# Side-chain replacements in a minibinder against CNPV029 C-type lectin-like protein

The target, CNPV029 C-type lectin-like protein: MGLNIYITCISILLSYTLYNYYYEYSRDNKITYLRESCHDNWVRHSDKCYFASLHKVSWKDGFDRCNLIGAKMLNNSILSEDRIPVILYKNHWLDKTGSAIFVKDEDYCEFVNYDNKKPFISTTSCNSSMFYVCVSDIMRLL

The starting binder, 66 residues long: SEIERRIPIIRPIIRRIYAAIENGDKAATRALADELGEEIAKLPETPANQSYKFFLRRVKTEVLAQ

Predicted complex (target, then binder):
């Protein structure tokens, strides 16, 4: 009787103390020491910032435009996201892993095709005109 | 949640905005932007919904304002 009550009380106290510690720690760290933001007119999703173009360009032009602003063109990891931001629901270019050069007539570039219920990767000429998406890490200010 | 109910309505409007932009149709873009604005106004004010407001602002300033 007494030992079981003692163990139960200690377990409840420990659980309450750990819960309060995690809650206070998360709140204080979120409020006090980190400001997470994106550039004006960029869209935050998770730990990333996204810029969706409003103009169609060639793959190379889209790649160069993202690099000019210190970002990268979106790669195929976006398909692993459980909830893709709605502003990305248009066919857009994808970055090529390990390649920054392509031949005009023989190069095929990847894009996300959203025309079906499930997005999937397709290819077309790199000289085609398509929207692009830039991605960068979230800015953290102290 | 209310956001989940509104996404199927908002997604087609955004796709139509992109199509109107690529066609150079400013009148259609303006009408669709107004329609999007009405649907955004029905959403609760949350950080997740700010992306729709930023998108609409960009359409108005970068496409419609010349």
């Amino acid at each position: 009787m007494g030992l079981n009550i003692y163990i139960t009380c200690i377990s409840i106290l420990l659980s309450y103390t750990l819960y309060n510690y995690y809650y206070e720690y998360s709140r204080d760290n979120k409020i006090t020491y980190l400001r997470e933001s994106c550039h004006d007119n960029w869209v935050r999703h998770s730990d990333k910032c996204y810029f969706a173009s409003l103009h169609k360009v060639s793959w190379k032009d889209g790649f160069d435009r993202c690099n000019l602003i210190g970002a990268k063109m979106l790669n195929n990891s976006i398909l692993s996201e459980d909830r893709i931001p709605v502003i990305l629901y248009k066919n857009h270019w994808l970055d090529k892993t390990g390649s920054a050069i392509f031949v005009k007539d023989e190069d095929y570039c990847e894009f996300v095709n959203y025309d079906n219920k499930k997005p999937f990767i397709s290819t077309t000429s790199c000289n085609s005109s398509m929207f692009y998406v830039c991605v960068s890490d979230i800015m953290r200010l102290l | 949640s209310e956001i989940e109910r509104r996404i199927p309505i908002i997604r087609p409007i955004i796709r139509r905005i992109y199509a109107a932009i690529e066609n150079g149709d400013k009148a259609a873009t303006r009408a669709l932007a107004d329609e999007l604005g009405e649907e955004i106004a029905k959403l609760p004010e949350t950080p997740a919904n700010q992306s729709y407001k930023f998108f609409l602002r960009r359409v108005k300033t970068e496409v419609l304002a010349q």

The site on the target combines helical Val86 and Ile87 with strand residues Val43, Phe51 and Ala52. Loops add nonpolar and aromatic surface through Leu54, Pro85, Tyr89 and Phe131, and polar groups through Asn41, Lys56, Lys90 and Asp115.

All structures and outcomes are computed rather than measured, with each effect drawn from a comparison of predicted interfaces. Each round alters the incumbent, the best binder so far, and is judged against it. The first incumbent is the starting design, which the model cannot place reliably on the target.

## Round 1: Tyr18 to Gln

With Tyr18 changed to Gln, the predicted grip on the target is looser than before. Helix 1 of the binder trades an aromatic ring for a smaller, polar amide. Neither design has a dependable pose, so the loss cannot be traced to a contact.

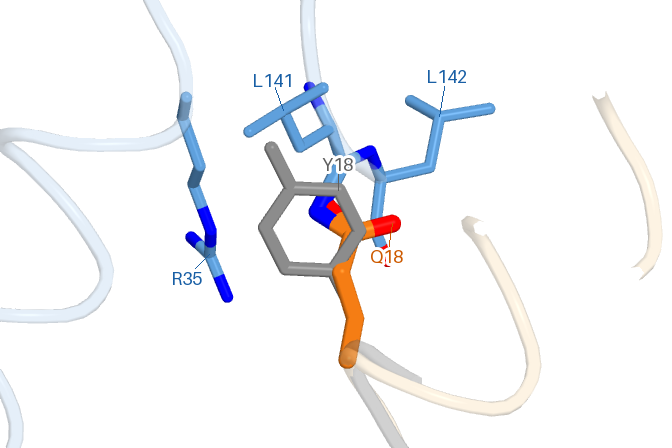
Tyr18 to Gln, with the old binder laid onto the new pose, shows the old side chain in gray, the new in orange and target Arg35, Leu141 and Leu142 in blue. These views use one predicted model apiece and draw its polar contacts as dashes; some don't hold up in repeat predictions, and the text doesn't count them.

## Round 2: Arg15 to Ile

By the model's reckoning, the Arg15 to Ile variant binds about as well as the incumbent. A branched hydrocarbon replaces a long cationic side chain in helix 1, but the placement stays uncertain, and Arg15 is retained.

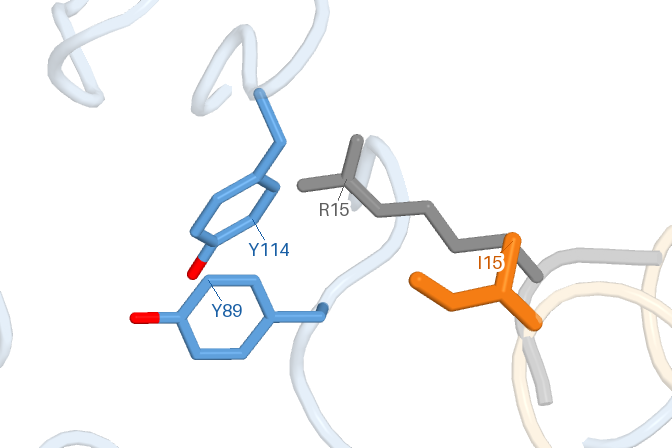
Arg15 to Ile is shown with target Tyr89 and Tyr114.

## Round 3: Arg58 to Lys

For Arg58 to Lys, computed affinity worsens. This helix 3 position keeps its charge but loses the broad guanidinium group. That suggests shape or hydrogen bonding matters here, although no trustworthy pose confirms it.

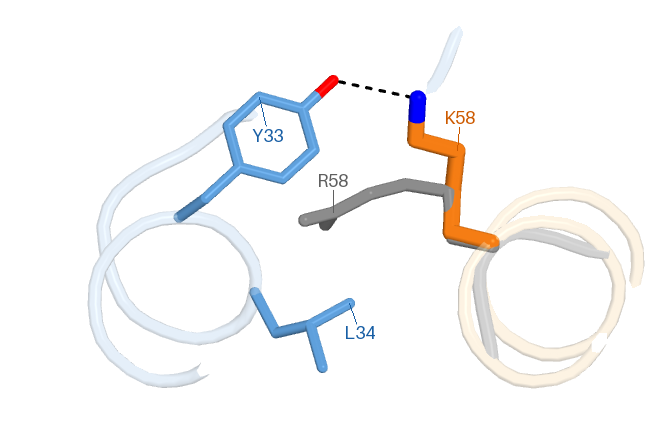
Arg58 to Lys appears with target Tyr33 and Leu34, the old binder laid onto the new pose.

## Round 4: Glu62 to Asp

Glu62 to Asp is expected, in short, to bind worse. The carboxylate now sits one methylene closer to helix 3. Reduced reach or the lower helix propensity of aspartate could be responsible, but the complex is too uncertain to tell.

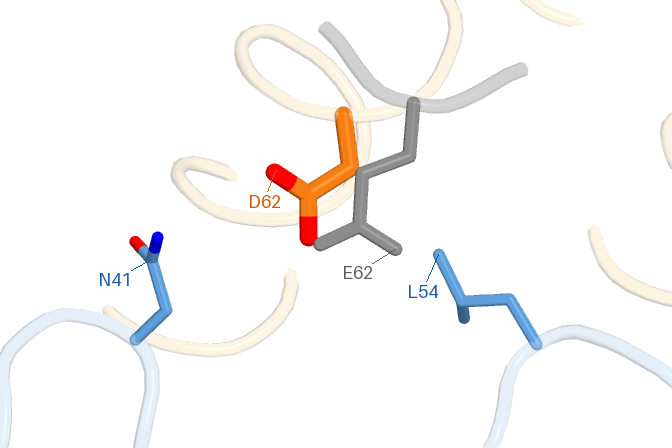
Glu62 to Asp is shown with target Asn41 and Leu54.

## Round 5: Tyr18 to Leu and Asp34 to Glu

Together, Tyr18 to Leu and Asp34 to Glu loosen the modelled grip. Helix 1 loses a ring and its hydroxyl, while an acidic side chain in helix 2 lengthens. The pose remains unsettled, and this round does not separate the two effects.

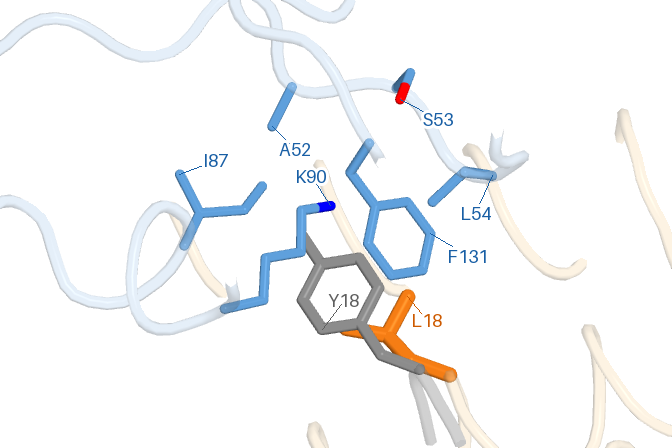
Tyr18 to Leu is drawn with target residues including Leu54, Ile87, Lys90 and Phe131.

## Round 6: Tyr18 to Pro and Arg58 to Trp

The model rates the variant with Tyr18 to Pro and Arg58 to Trp a weaker binder than the incumbent. Proline within helix 1 may disrupt backbone hydrogen bonding, and tryptophan puts neutral bulk in place of a charge on helix 3. Either could hurt, and there are no reliable contacts to consult.

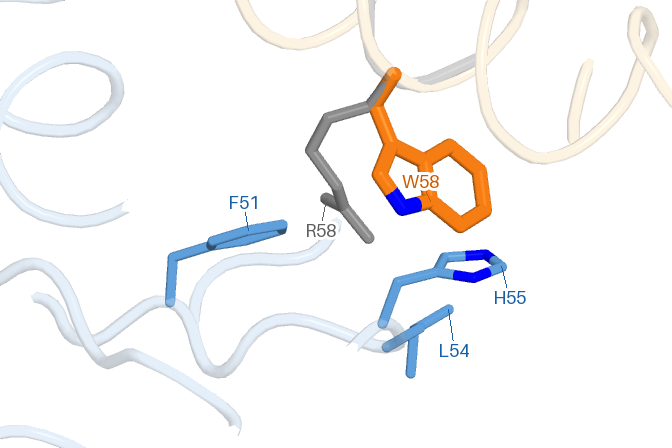
Arg58 to Trp appears with target Phe51, Leu54 and His55, the old binder superimposed on the new pose.

## Round 7: Ile21 to Ala and Val63 to Leu

With Ile21 to Ala and Val63 to Leu, predicted affinity falls. Nonpolar volume is removed from helix 1 and added to helix 3. This might disturb the packing of the binder itself, but its fit against the target is still unresolved.

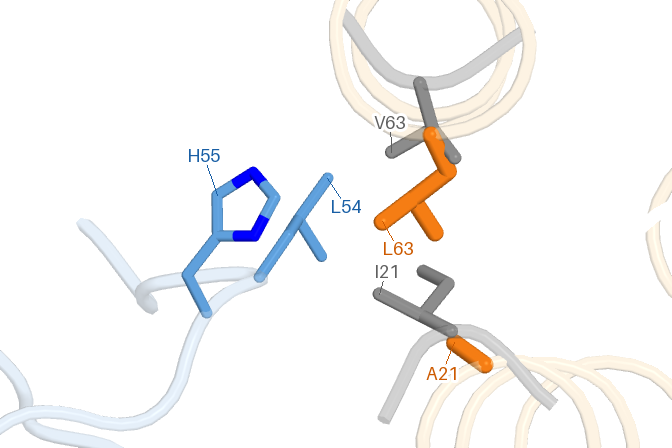
Val63 to Leu and Ile21 to Ala are shown with target Leu54 and His55.

## Round 8: Tyr18 to Trp and Arg58 to Met

The forecast for Tyr18 to Trp with Arg58 to Met is worse binding. Position 18 stays aromatic but grows and loses its hydroxyl, while position 58 stays flexible but loses its charge. No credible pose emerges, and neither replacement can be singled out.

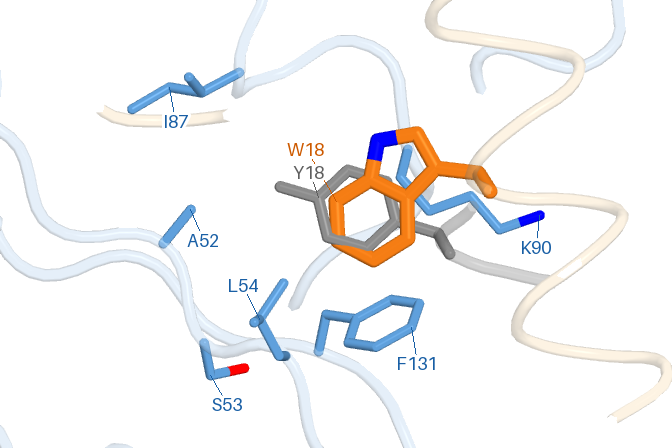
Tyr18 to Trp is drawn with target residues including Leu54, Ile87, Lys90 and Phe131.

## Round 9: Tyr18 to Leu

On its own, Tyr18 to Leu gives a looser predicted grip, so it is unfavorable even without the Asp34 replacement of round 5. Leucine is hydrophobic and suits a helix, which implies that tyrosine offers something more. The uncertain poses do not reveal what.

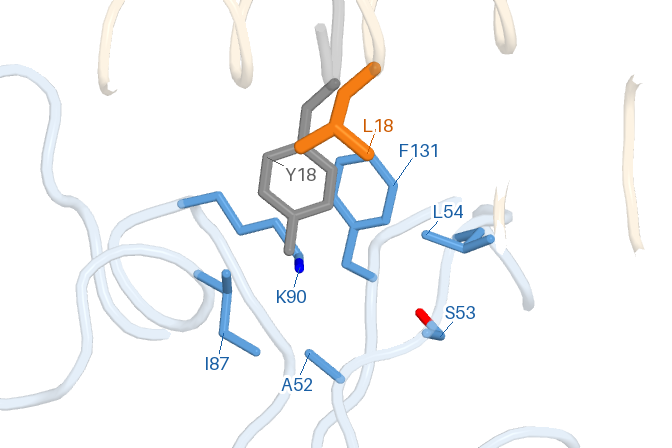
Tyr18 to Leu is shown with target Ala52, Ser53, Leu54, Ile87, Lys90 and Phe131.

## Round 10: Tyr18 to Lys and Glu62 to Asp

As modelled, Tyr18 to Lys with Glu62 to Asp makes a weaker binder than the incumbent, again with no settled placement. The shorter acid is already unfavorable alone, so the part played by lysine is unknown. The starting design remains the incumbent.

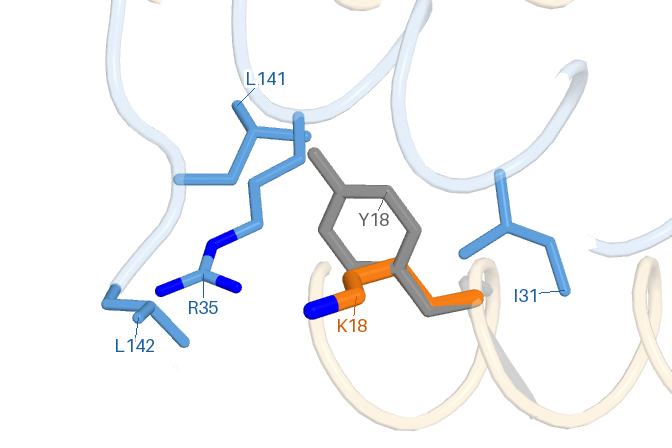
Tyr18 to Lys appears with target Ile31, Arg35, Leu141 and Leu142, the old binder laid onto the new pose.

## Round 11: Glu4 to Asp and Phe54 to Leu

For Glu4 to Asp with Phe54 to Leu, computed affinity improves, and the binder now takes a well-defined pose. Asp4, in helix 1, makes no consistent contact with the target. Binder Leu54, in helix 3, only grazes target Asn41 and Trp42.

One reading is that removing a bulky ring lets helix 3 settle against the site, although neither replacement is tested alone. Both are carried forward.

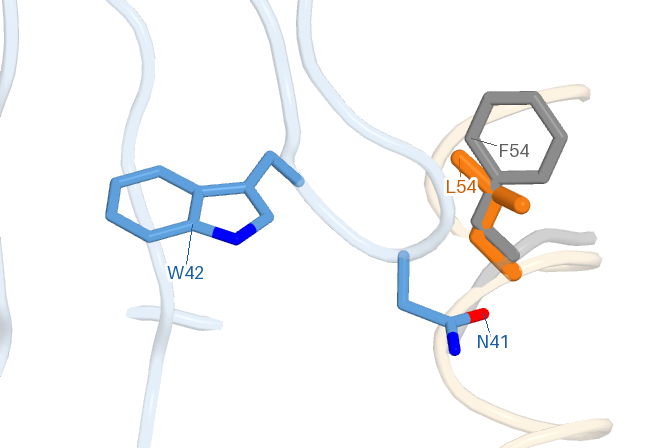
Phe54 to Leu is shown with target Asn41 and Trp42.

## Round 12: Ile14 to Val and Tyr18 to Leu

In brief, Ile14 to Val with Tyr18 to Leu is expected to bind far worse. In the incumbent, Ile14 rests against target Val86 and Ile87. One turn along helix 1, Tyr18 hydrogen bonds to the backbone of target Ile87 and lies against that residue, Lys90 and Phe131.

Valine has less reach, and a leucine side chain cannot form the hydrogen bond. The defined pose is lost and the pair is rejected. Round 9 points to Leu18 as a likely contributor, but Val14 may add to the cost.

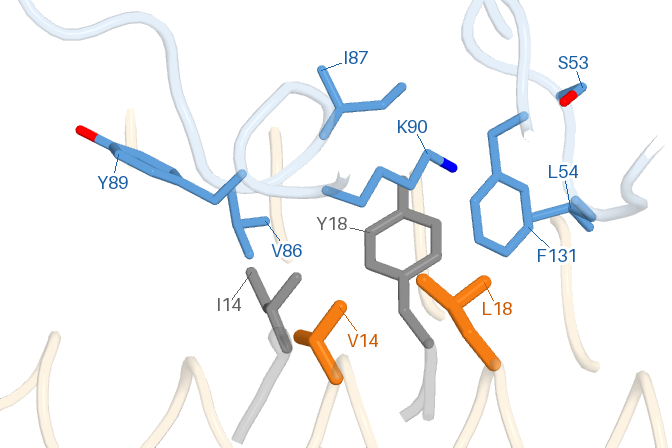
Tyr18 to Leu and Ile14 to Val are drawn with target residues including Val86, Ile87, Lys90 and Phe131.

## Round 13: Arg11 to Lys

Arg11 to Lys tightens the predicted grip. Before and after, this helix 1 side chain lies against target Val86 and Tyr89, and its charge is unchanged. Lysine may fit that surface more comfortably, but the contacts themselves do not explain the gain. Lys11 joins the incumbent.

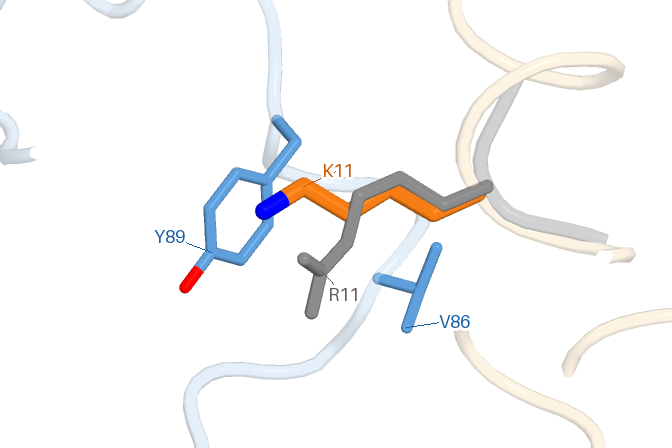
Arg11 to Lys is shown with target Val86 and Tyr89.

## Round 14: Leu54 to Ile

By the model's reckoning, changing binder Leu54 to Ile gives a stronger binder than the incumbent. Leucine touches target Asn41, whereas isoleucine keeps that contact and also meets target Val43.

The two side chains are isomers, so the gain probably reflects shape. Branching nearer the backbone appears to put nonpolar surface where the target's valine can use it. Ile54 is kept.

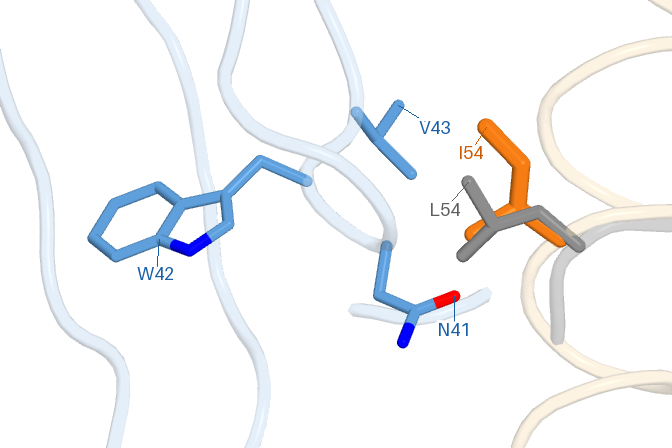
Binder Leu54 to Ile is shown with target Asn41, Trp42 and Val43.

## Round 15: Arg58 to Thr

With Arg58 to Thr, predicted affinity drops sharply. The incumbent's arginine extends from helix 3 along target Asn41, Phe51 and Leu54, and hydrogen bonds to the backbone of target Ala52. The variant can no longer be placed with confidence.

Threonine is presumably too short to do the same work. Since lysine also fares worse in round 3, the position seems to need arginine's reach and hydrogen-bonding geometry beyond mere charge. Arg58 stays.

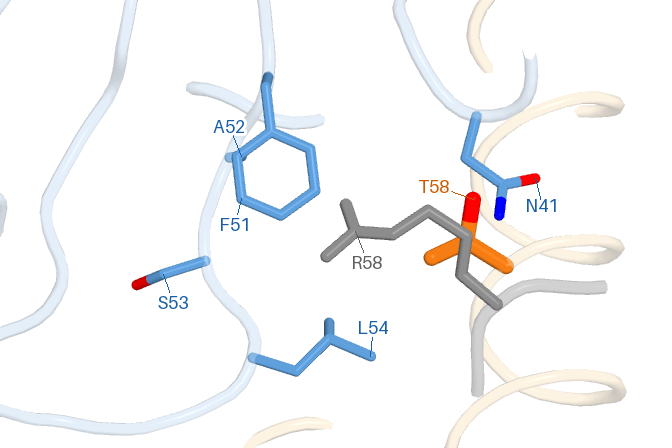
Arg58 to Thr is drawn with target Asn41, Phe51, Ala52, Ser53 and Leu54.

## Round 16: Lys11 to Met

The prediction for Lys11 to Met is, simply, worse binding. Methionine covers target Val86 and Tyr89 as lysine does, and binder Tyr18 even gains a hydrogen bond to target Lys90. These contacts do not account for the decline, a reminder that an added bond need not mean a better interface. The incumbent stands.

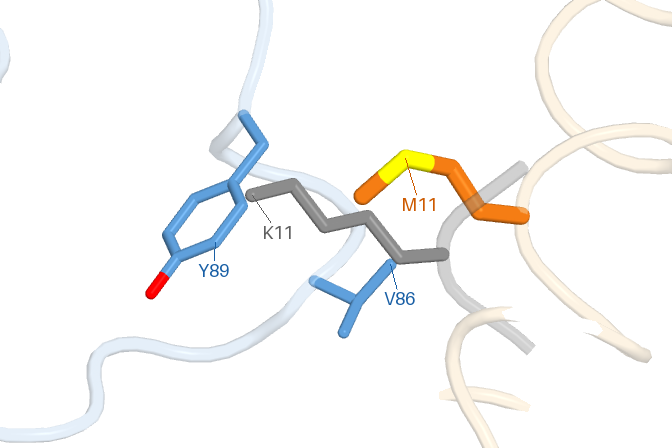
Lys11 to Met is shown with target Val86 and Tyr89.

## Round 17: Tyr18 to Arg

Tyr18 to Arg leaves the modelled grip far looser than before. The incumbent's tyrosine sits against target Leu54, Lys90 and Phe131 while hydrogen bonding to the backbone of target Ile87. With arginine, no dependable pose remains.

Arginine can donate hydrogen bonds, but it is probably a poor substitute for a rigid ring among nonpolar neighbors, and its charge may be unwelcome beside target Lys90. Tyr18 is retained.

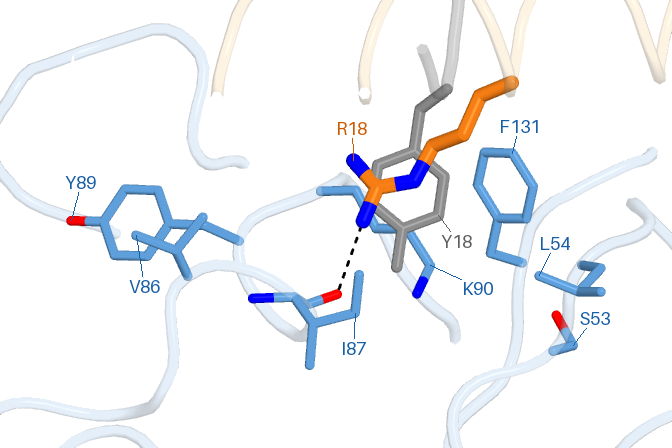
Tyr18 to Arg is drawn with target residues including Leu54, Ile87, Lys90 and Phe131.

## Round 18: Lys11 to Tyr and Ser51 to Pro

The model judges the variant with Lys11 to Tyr and Ser51 to Pro a stronger binder than the incumbent. Tyr11 keeps the same target partners, Val86 and Tyr89. Pro51 retains the serine's contact with target Val43 and adds target Pro85, while neighboring binder Tyr52 comes to rest on target Ile87.

An aromatic ring can offer target Tyr89 a broader face, and proline, often tolerated early in a helix, adds nonpolar surface near the start of helix 3. Either or both may supply the gain, and both are carried forward.

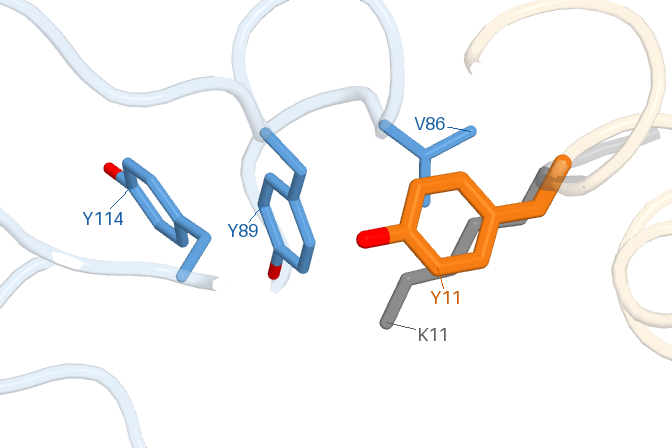
Lys11 to Tyr is shown with target Val86, Tyr89 and Tyr114.

## Round 19: Glu22 to Trp and Ile54 to Trp

For Glu22 to Trp with Ile54 to Trp, computed affinity worsens greatly. In helix 1, Trp22 gives up the glutamate's salt bridge to target Lys56. It instead makes a backbone hydrogen bond to that lysine and lies against it and target Met130 and Phe131. In helix 3, Trp54 still touches target Asn41 but exchanges Val43 for Asp40.

The effects spread. Binder Ile7 leaves target Val86, binder Ile14 leaves target Ile87, and binder Arg15 loses its salt bridge to target Asp115. Arg15 now touches target Tyr89 and bonds to its backbone, and binder Tyr18 gains packing against target Ile87. The large rings may shift the binder out of register, though their separate shares are unknown. Neither is kept.

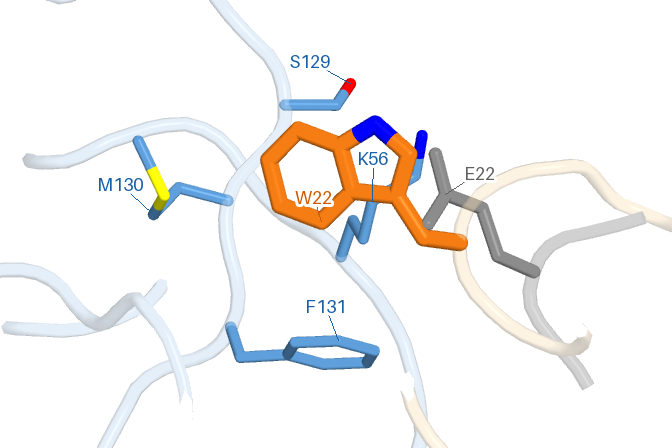
Glu22 to Trp is drawn with target Lys56, Ser129, Met130 and Phe131.

## The final design

The best design overall is the variant from round 18: SEIDRRIPIIYPIIRRIYAAIENGDKAATRALADELGEEIAKLPETPANQPYKIFLRRVKTEVLAQ

It differs from the start by Glu4 to Asp, Arg11 to Tyr, Ser51 to Pro and Phe54 to Ile. Its predicted binding is far better, and its interface is modelled with confidence.

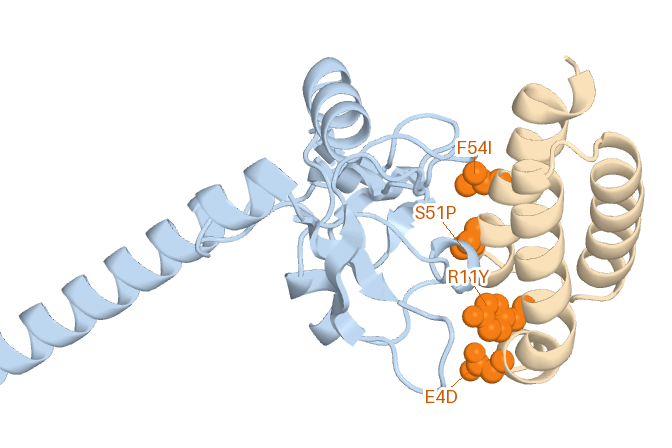
The whole final complex shows the target in pale blue and the binder in pale orange, with side chains that differ from the start as orange spheres.

## What the target asks of a binder

The predictions favor nonpolar contact from helices 1 and 3, secured by two side chains that both pack against the target and hydrogen bond to its backbone. These are Tyr18, which bonds to target Ile87, and Arg58, which bonds to target Ala52. Every variant that replaces either ranks lower.

Along helix 1, the favored design covers target Val86, Ile87 and Tyr89 with Ile7, Tyr11 and Ile14. At position 11, lysine outranks arginine and methionine, while tyrosine is supported only in company with Pro51. Salt bridges join binder Arg15 to target Asp115 and binder Glu22 to target Lys56, though neither is tested alone in a defined pose.

Along helix 3, the predictions favor compact nonpolar side chains facing target Val43, with isoleucine at 54 and, less certainly, proline at 51. Binder Tyr52 and Phe55 add aromatic packing on target Ile87, and binder Arg57 hydrogen bonds to target Asn41. Binder Phe55, Glu62 and Val63 gather around target Leu54, with glutamate preferred to aspartate at 62.

The predictions argue against shortening the side chains at 58 and 62, against replacing Tyr18 and, on the evidence of paired replacements only, against large rings at binder position 54.